# A nanobody against ribonuclease VapC

The surface this nanobody covered on ribonuclease VapC, from the TACK group of archaea, consisted of two helical stretches and their adjoining loops. One presented a leucine, basic residues and a glycine-containing turn, while the other mixed hydrophobic side chains with an arginine and several glutamates. All structures and outcomes here came from prediction, not experiment, and real binding may differ.

Target sequence: MSELYLFDASAIINLLKRGSVRTLARGATINLVVYEALNAVWKEHALLGNIDGETARRLVEVLAEVFEAMDVRSIHGLEEKVFENAVKLRLTVYDSSYVTYAAENGLTLVSDDEKLLERVRDVVNVKRSVEVLRETVAR

Starting nanobody: QVQLQESGGGLVQPGGSLRLSCAASGTDERPVFMGWYRQAPGKERELVASISIRGRTYYAESVEGRFTISRDNVKNTLYLQMNSLKPEDTAMYYCRDIIRGSWGQGTQVTVSS

Modelled complex:
Amino acid sequence: MSELYLFDASAIINLLKRGSVRTLARGATINLVVYEALNAVWKEHALLGNIDGETARRLVEVLAEVFEAMDVRSIHGLEEKVFENAVKLRLTVYDSSYVTYAAENGLTLVSDDEKLLERVRDVVNVKRSVEVLRETVAR
Amino acid sequence: QVQLQESGGGLVQPGGSLRLSCAASGTDERPVFMGWYRQAPGKERELVASISIRGRTYYAESVEGRFTISRDNVKNTLYLQMNSLKPEDTAMYYCRDIIRGSWGQGTQVTVSS
Repeated sequence: MSELYLFDASAIINLLKRGSVRTLARGATINLVVYEALNAVWKEHALLGNIDGETARRLVEVLAEVFEAMDVRSIHGLEEKVFENAVKLRLTVYDSSYVTYAAENGLTLVSDDEKLLERVRDVVNVKRSVEVLRETVAR
Repeated sequence: QVQLQESGGGLVQPGGSLRLSCAASGTDERPVFMGWYRQAPGKERELVASISIRGRTYYAESVEGRFTISRDNVKNTLYLQMNSLKPEDTAMYYCRDIIRGSWGQGTQVTVSS
């Protein structure tokens, strides 16, 4: 079956919190998500002290496993479009990377960032993570 | 949202065994990454064992070969089988949903002659 969804970090995190690894498997994302995830774990450990170092290391291993099961793509070749959409839609280049990749490849952007979704629904098909989860469970 | 409840702690002699359970409720969705932690008096809480939804396990060096973590994804229950218990294993044991950050209230394990 062809992949239909591009997940951003917010959607991936929320799906993991719901135990929905299957929904993410063979889904697409862009490589930026790896840095966002690693930075989040680093902040929880090094900055906030909410998790100890061993827990953080194990969490990174789990995240790496999740990303290995996903189709992790690059915005290489899309740099100008990413910049133009960021300016046009008043997005960070980070948000624009997800939006532009999804739009250019005919994918539905899955995000739980409501402000982002409101800005981009006229440019790309959008869903929240729970909508995708419901489709998977409802078979 | 997710609520965790530990059970199975108690007093046991050195060399004995205990099996801890952690029941997860409040959602039908299975936690992706669960762990057992312990905290001895005057010490920091430490990760003892963890298991992902796909079954990848980790054990602290001090318990490897003696403890076995497992999960029942149908019952949403996490287990810790503790064999060959030592006085050094005496601690309050907590389960945790590591992704969600949720903790149980803990169950006491005391290993004493």

Numbering runs sequentially along each chain, without an antibody scheme. Each variant was built on and compared with the incumbent, the best design up to that point.

## CDR1 and its neighboring loops

Put simply, V32→L in CDR1 was predicted to make the binder stick less tightly. The valine had rested against target L16, G19 and V21. Leucine kept L16 and V21 but lost G19, and a new contact between binder I98 and target L59 did not compensate. Branching farther from the backbone may have suited this turn less well.

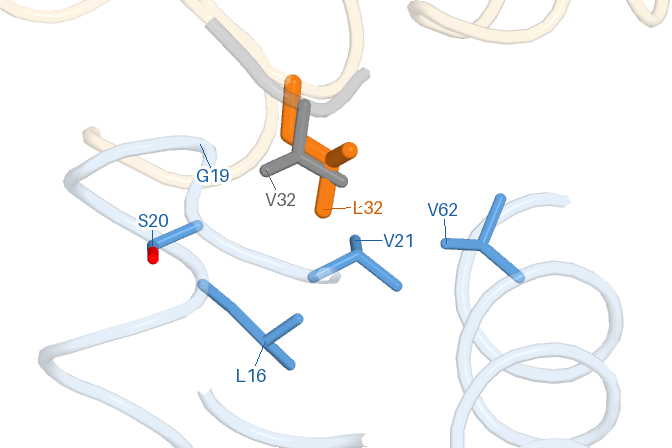
V32→L near target L16, G19 and V21, with the old side chain in gray, the new one in orange and target residues in blue. Dashes in these pictures mark polar contacts in a single prediction; only those that persist from model to model count as bonds in the text.

The modeled complex suggested that E29→V/S52→Q/R56→S/Y58→L greatly loosened binding, and no reliable pose emerged. In CDR1, E29 had formed a salt bridge with target R18. In CDR2, S52 had grazed target V62 and E65, R56 had paired with target E61 and E65, and Y58 had hydrogen-bonded to target E54 while lying against target R58. Losing so many polar partners was a plausible cause, though no single substitution could be blamed.

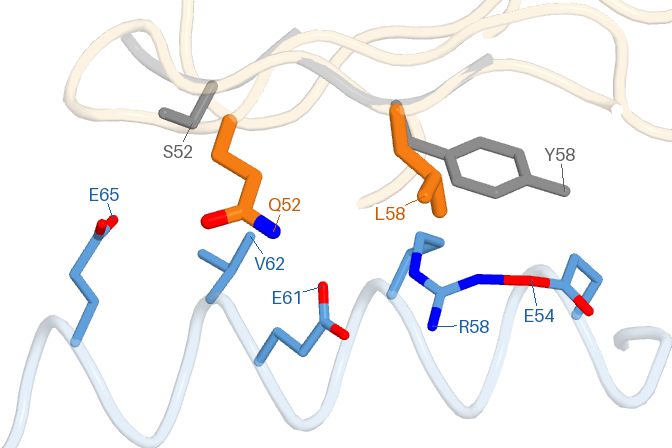
S52→Q and Y58→L overlaid on the incumbent's pose, near target E54, R58, V62 and E65.

Introduced into this binder, E29→Y/R56→N/I98→H/I99→W was a large predicted setback, leaving the placement uncertain. It removed the charges that had paired with target R18, E61 and E65. It also put rings into CDR3, where I98 had brushed target T55 and I99 had leaned on target L16 and K17. The effects of charge and bulk could not be separated.

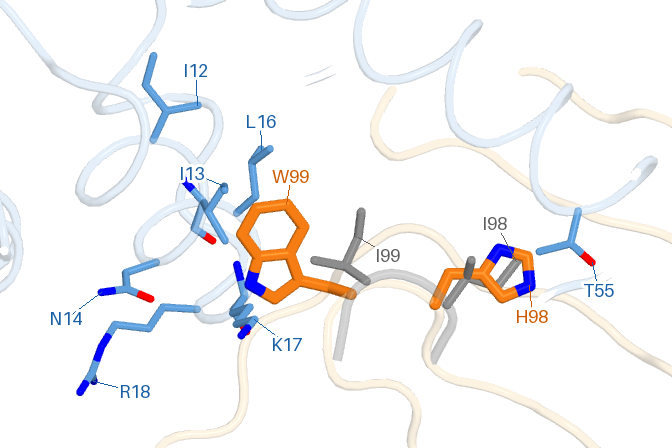
I99→W and I98→H overlaid on the incumbent's pose, near target L16, K17 and T55.

The F33→W form was expected to grip the target far less tightly. This CDR1 phenylalanine had sat against target R58, L59 and V62, and with tryptophan the binder could not be placed with confidence. The larger double ring probably did not fit against that helix.

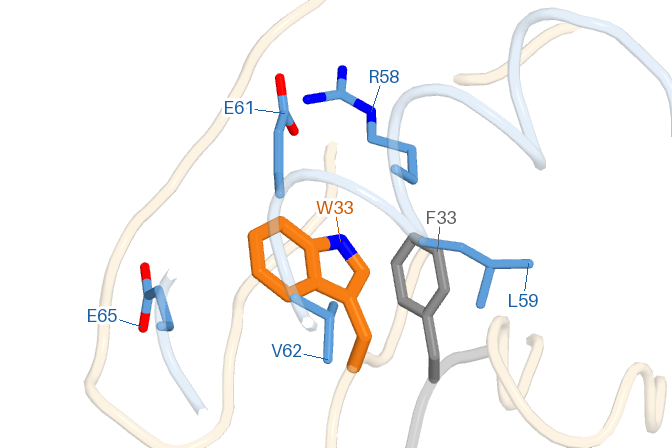
F33→W beside target R58, L59 and V62.

R30→E/V32→S/F33→Y/R56→K was predicted to make the binder stick much less tightly, again without a dependable pose. R30 had only skimmed target R18 and G19, and lysine preserved the charge that R56 had offered the target's glutamates. Positions 32 and 33, however, each gained a hydroxyl where they had faced largely nonpolar surface. That may have been costly, but neither change was tested alone.

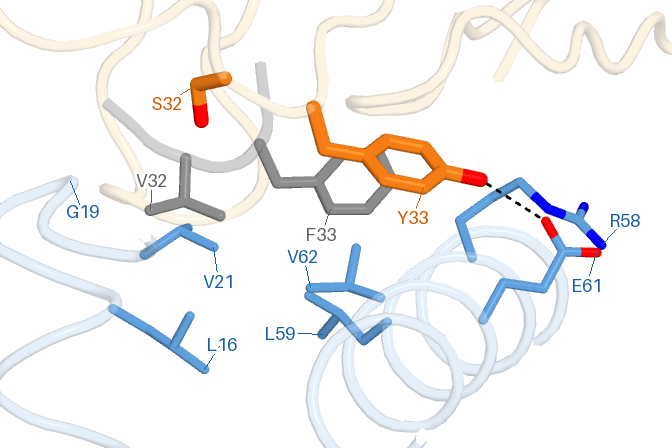
F33→Y and V32→S near target L16, V21, L59 and V62.

## The hydrophobic center and CDR2

The model suggested that I99→W on its own loosened binding. Tryptophan retained the isoleucine's contacts with target L16 and K17 and extended to I13, L59 and L63. In CDR2, S52 gained a hydrogen bond to target E65, while R54 met target E65 and formed a salt bridge with target E68. These added contacts did not explain the decline, although accommodating the ring may have strained the fit.

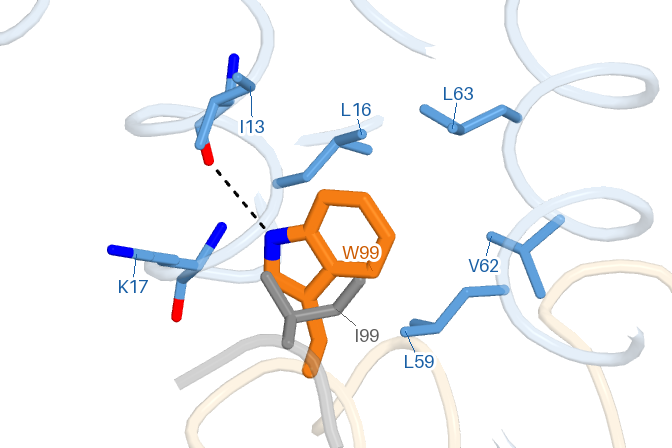
I99→W among target I13, L16, K17, L59 and L63.

F33→L was a predicted improvement for binding and became the incumbent. Leucine touched the same target residues as phenylalanine: R58, L59 and V62. Around it, binder L47 and S50 gained contact with target R58, and binder I98 with target L59. Together with the tryptophan result, this suggested that a smaller hydrophobic side chain let its neighbors settle closer to the helix.

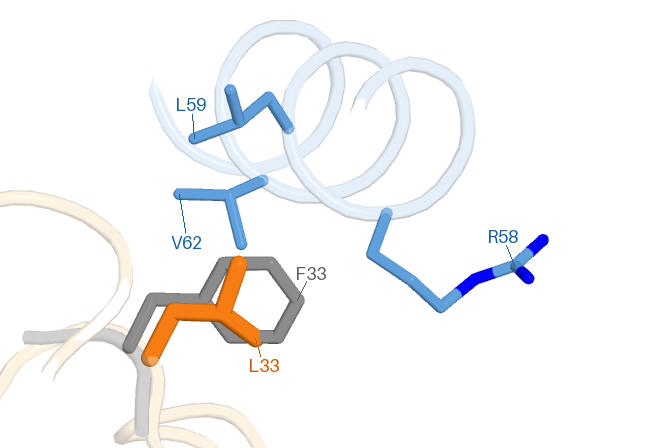
F33→L beside target R58, L59 and V62.

The R54→S form was computed to grip more tightly and was carried forward alongside L33. This CDR2 arginine had lain against target E65, whereas serine made a hydrogen bond to it. Binder S50 lost its hold on target R58. A short hydroxyl-bearing side chain may have served the glutamate better than a long, flexible one, despite lacking the opposite charge.

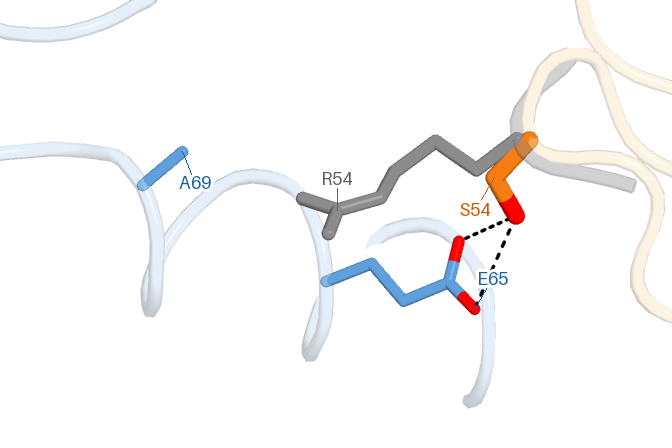
R54→S near target E65 and A69.

Put simply, S52→W was predicted to make the binder stick far less tightly. The CDR2 serine had only just reached target V62 and E65, and tryptophan yielded no trustworthy pose. The light contact probably reflected a narrow gap with no room for a large ring.

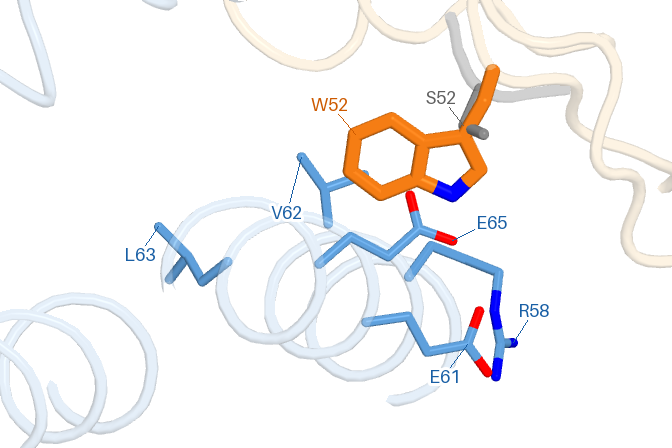
S52→W overlaid on the incumbent's pose, near target E61, V62 and E65.

## CDR3, CDR1 and the edges of the site

The modeled complex suggested that P31→I left binding essentially unchanged, so the incumbent stayed. Neither proline nor isoleucine at this CDR1 position made lasting contact with the target, which probably explained the tolerance.

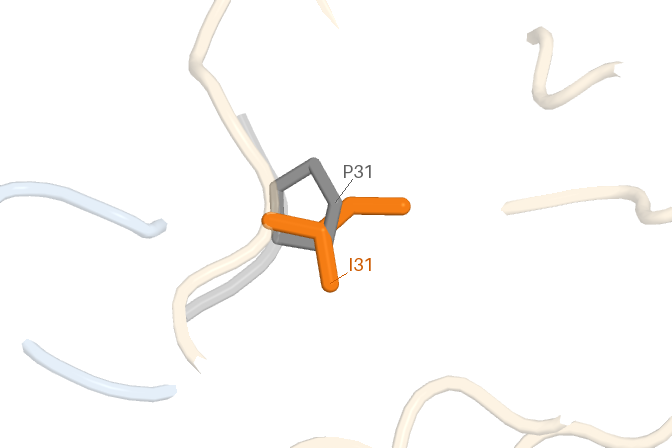
P31→I, with no target residue close enough to be drawn.

Introduced into the incumbent, I99→G was a large predicted setback. Glycine gave up target L16 and scarcely reached K17. Binder R100 gained contact with target R18, including a backbone hydrogen bond, but binder E29 lost its salt bridge to that residue and binder R56 lost its bridge to target E65. Removing the side chain and making CDR3 more flexible appeared to disturb distant parts of the interface too.

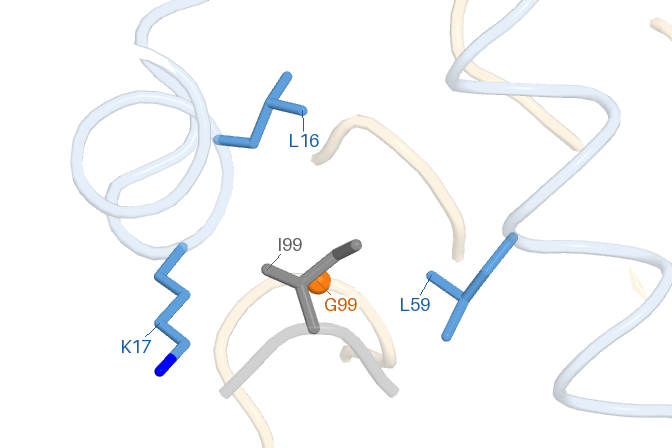
I99→G near target L16, K17 and L59.

The I99→Q form was expected to grip far less tightly and had no convincing pose. Glutamine supplied a side chain of moderate size, but it brought a polar amide to where isoleucine had met target L16 and K17. The position therefore seemed to need nonpolar character as well as volume.

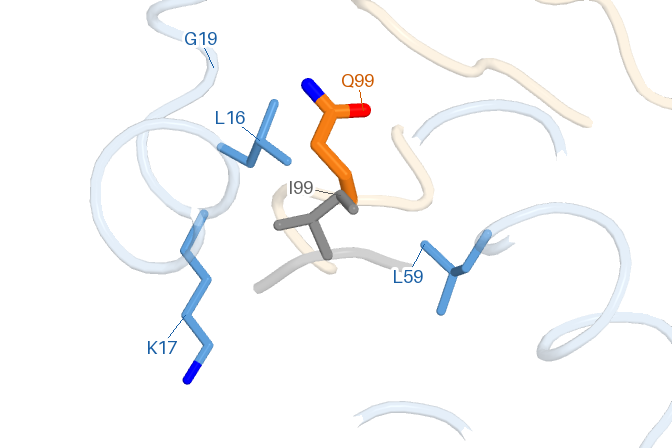
I99→Q near target L16, K17 and L59.

With E29→G/R30→Y/T57→I/I99→V, the binder was predicted to stick about as tightly as before, and the variant was not kept. Valine preserved the contacts with target L16 and K17, consistent with a preference for compact hydrophobic residues. G29 gave up the salt bridge to target R18, and both it and Y30 merely skimmed target R18 and G19. CDR2 position 57 stayed clear of the target, while binder V32 lost target G19. The salt bridge looked dispensable, although gains and losses might have canceled.

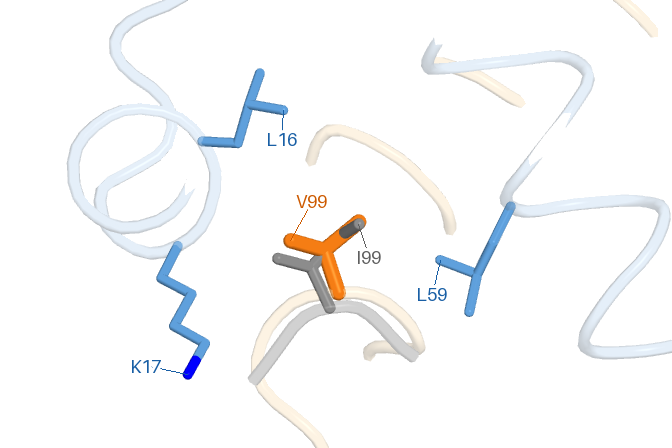
I99→V near target L16, K17 and L59.

The model suggested that R96→T, at the base of CDR3, loosened binding. Arginine had lightly touched target I51 and T55, and threonine made no steady contact. So small a loss hardly explained the outcome, and the arginine may also have supported the loop's shape.

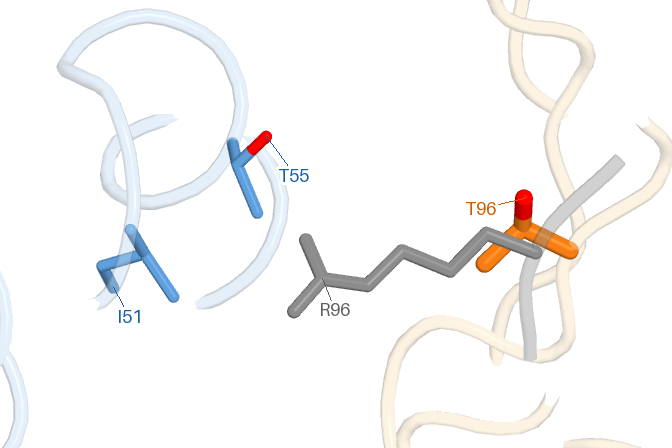
R96→T near target I51 and T55.

S50→P/S54→F/I98→R/I99→F was a large setback for predicted binding, with no well-defined pose. In CDR2, proline replaced a serine that had grazed target R58, and phenylalanine removed the hydroxyl that had bonded to target E65. In CDR3, a charge replaced the isoleucine against target L59, and a ring replaced the one against target L16 and K17. Any of these could have contributed.

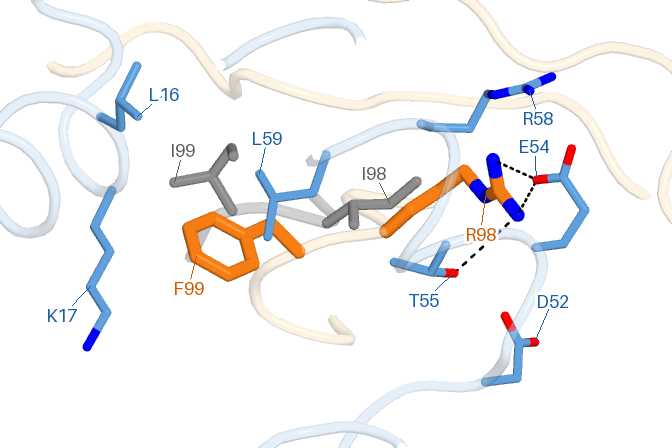
I99→F and I98→R near target L16, K17, T55 and L59.

The E29→G/R30→D/P31→I/V32→I form was computed to grip more tightly and became the incumbent. G29 lost the salt bridge to target R18, but D30 lay against target G19 and made a backbone-to-backbone hydrogen bond with it, where R30 had made only glancing contact. I31 remained off the target. I32 kept target L16, G19 and V21, perhaps because isoleucine, unlike leucine, branches where valine does. Binder R100 gained a hydrogen bond to the backbone of target R18, while binder I53 lost target V21. CDR1 seemed to fit the turn better, but the credit belonged to the four substitutions together.

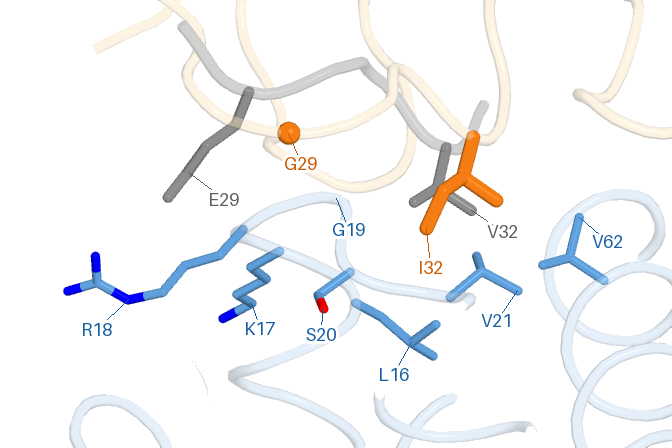
V32→I and E29→G near target L16, R18, G19 and V21.

## The whole interface

That variant was the best overall. It carried E29→G/R30→D/P31→I/V32→I/F33→L/R54→S, had a confidently modeled interface and was predicted to bind far better than the starting nanobody.

Final sequence: QVQLQESGGGLVQPGGSLRLSCAASGTDGDIILMGWYRQAPGKERELVASISISGRTYYAESVEGRFTISRDNVKNTLYLQMNSLKPEDTAMYYCRDIIRGSWGQGTQVTVSS

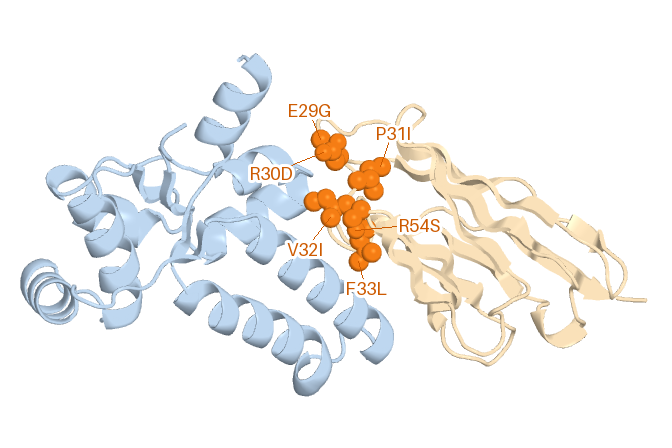
The final complex, with the target in pale blue, the binder in pale orange and side chains that differ from the start as orange spheres.

## What the target wants from a binder

The predictions favored compact aliphatic side chains at the center: binder I32 against target L16, G19 and V21, L33 against target R58, L59 and V62, I98 against target L59, and I99 against target L16 and K17. Valine also appeared acceptable at binder positions 32 and 99.

Around that center, the favored design offered well-placed polar groups. Binder D30 and R100 hydrogen-bonded to the backbone of target G19 and of target K17 and R18, respectively. Along the other helix, binder S54 bonded to target E65, R56 to target E61, Y58 to target E54 and framework Y37 to target T55, with framework L47 resting on target E54 and R58. Several of these were never varied alone, so their individual worth remained uncertain. Binder position 31 was permissive, and the salt bridge from position 29 was not required.

The predictions argued against tryptophan at binder positions 33, 52 and 99, glycine or glutamine at 99, leucine at 32 and threonine in place of R96. Overall, they favored a close fit from modestly sized side chains over added bulk.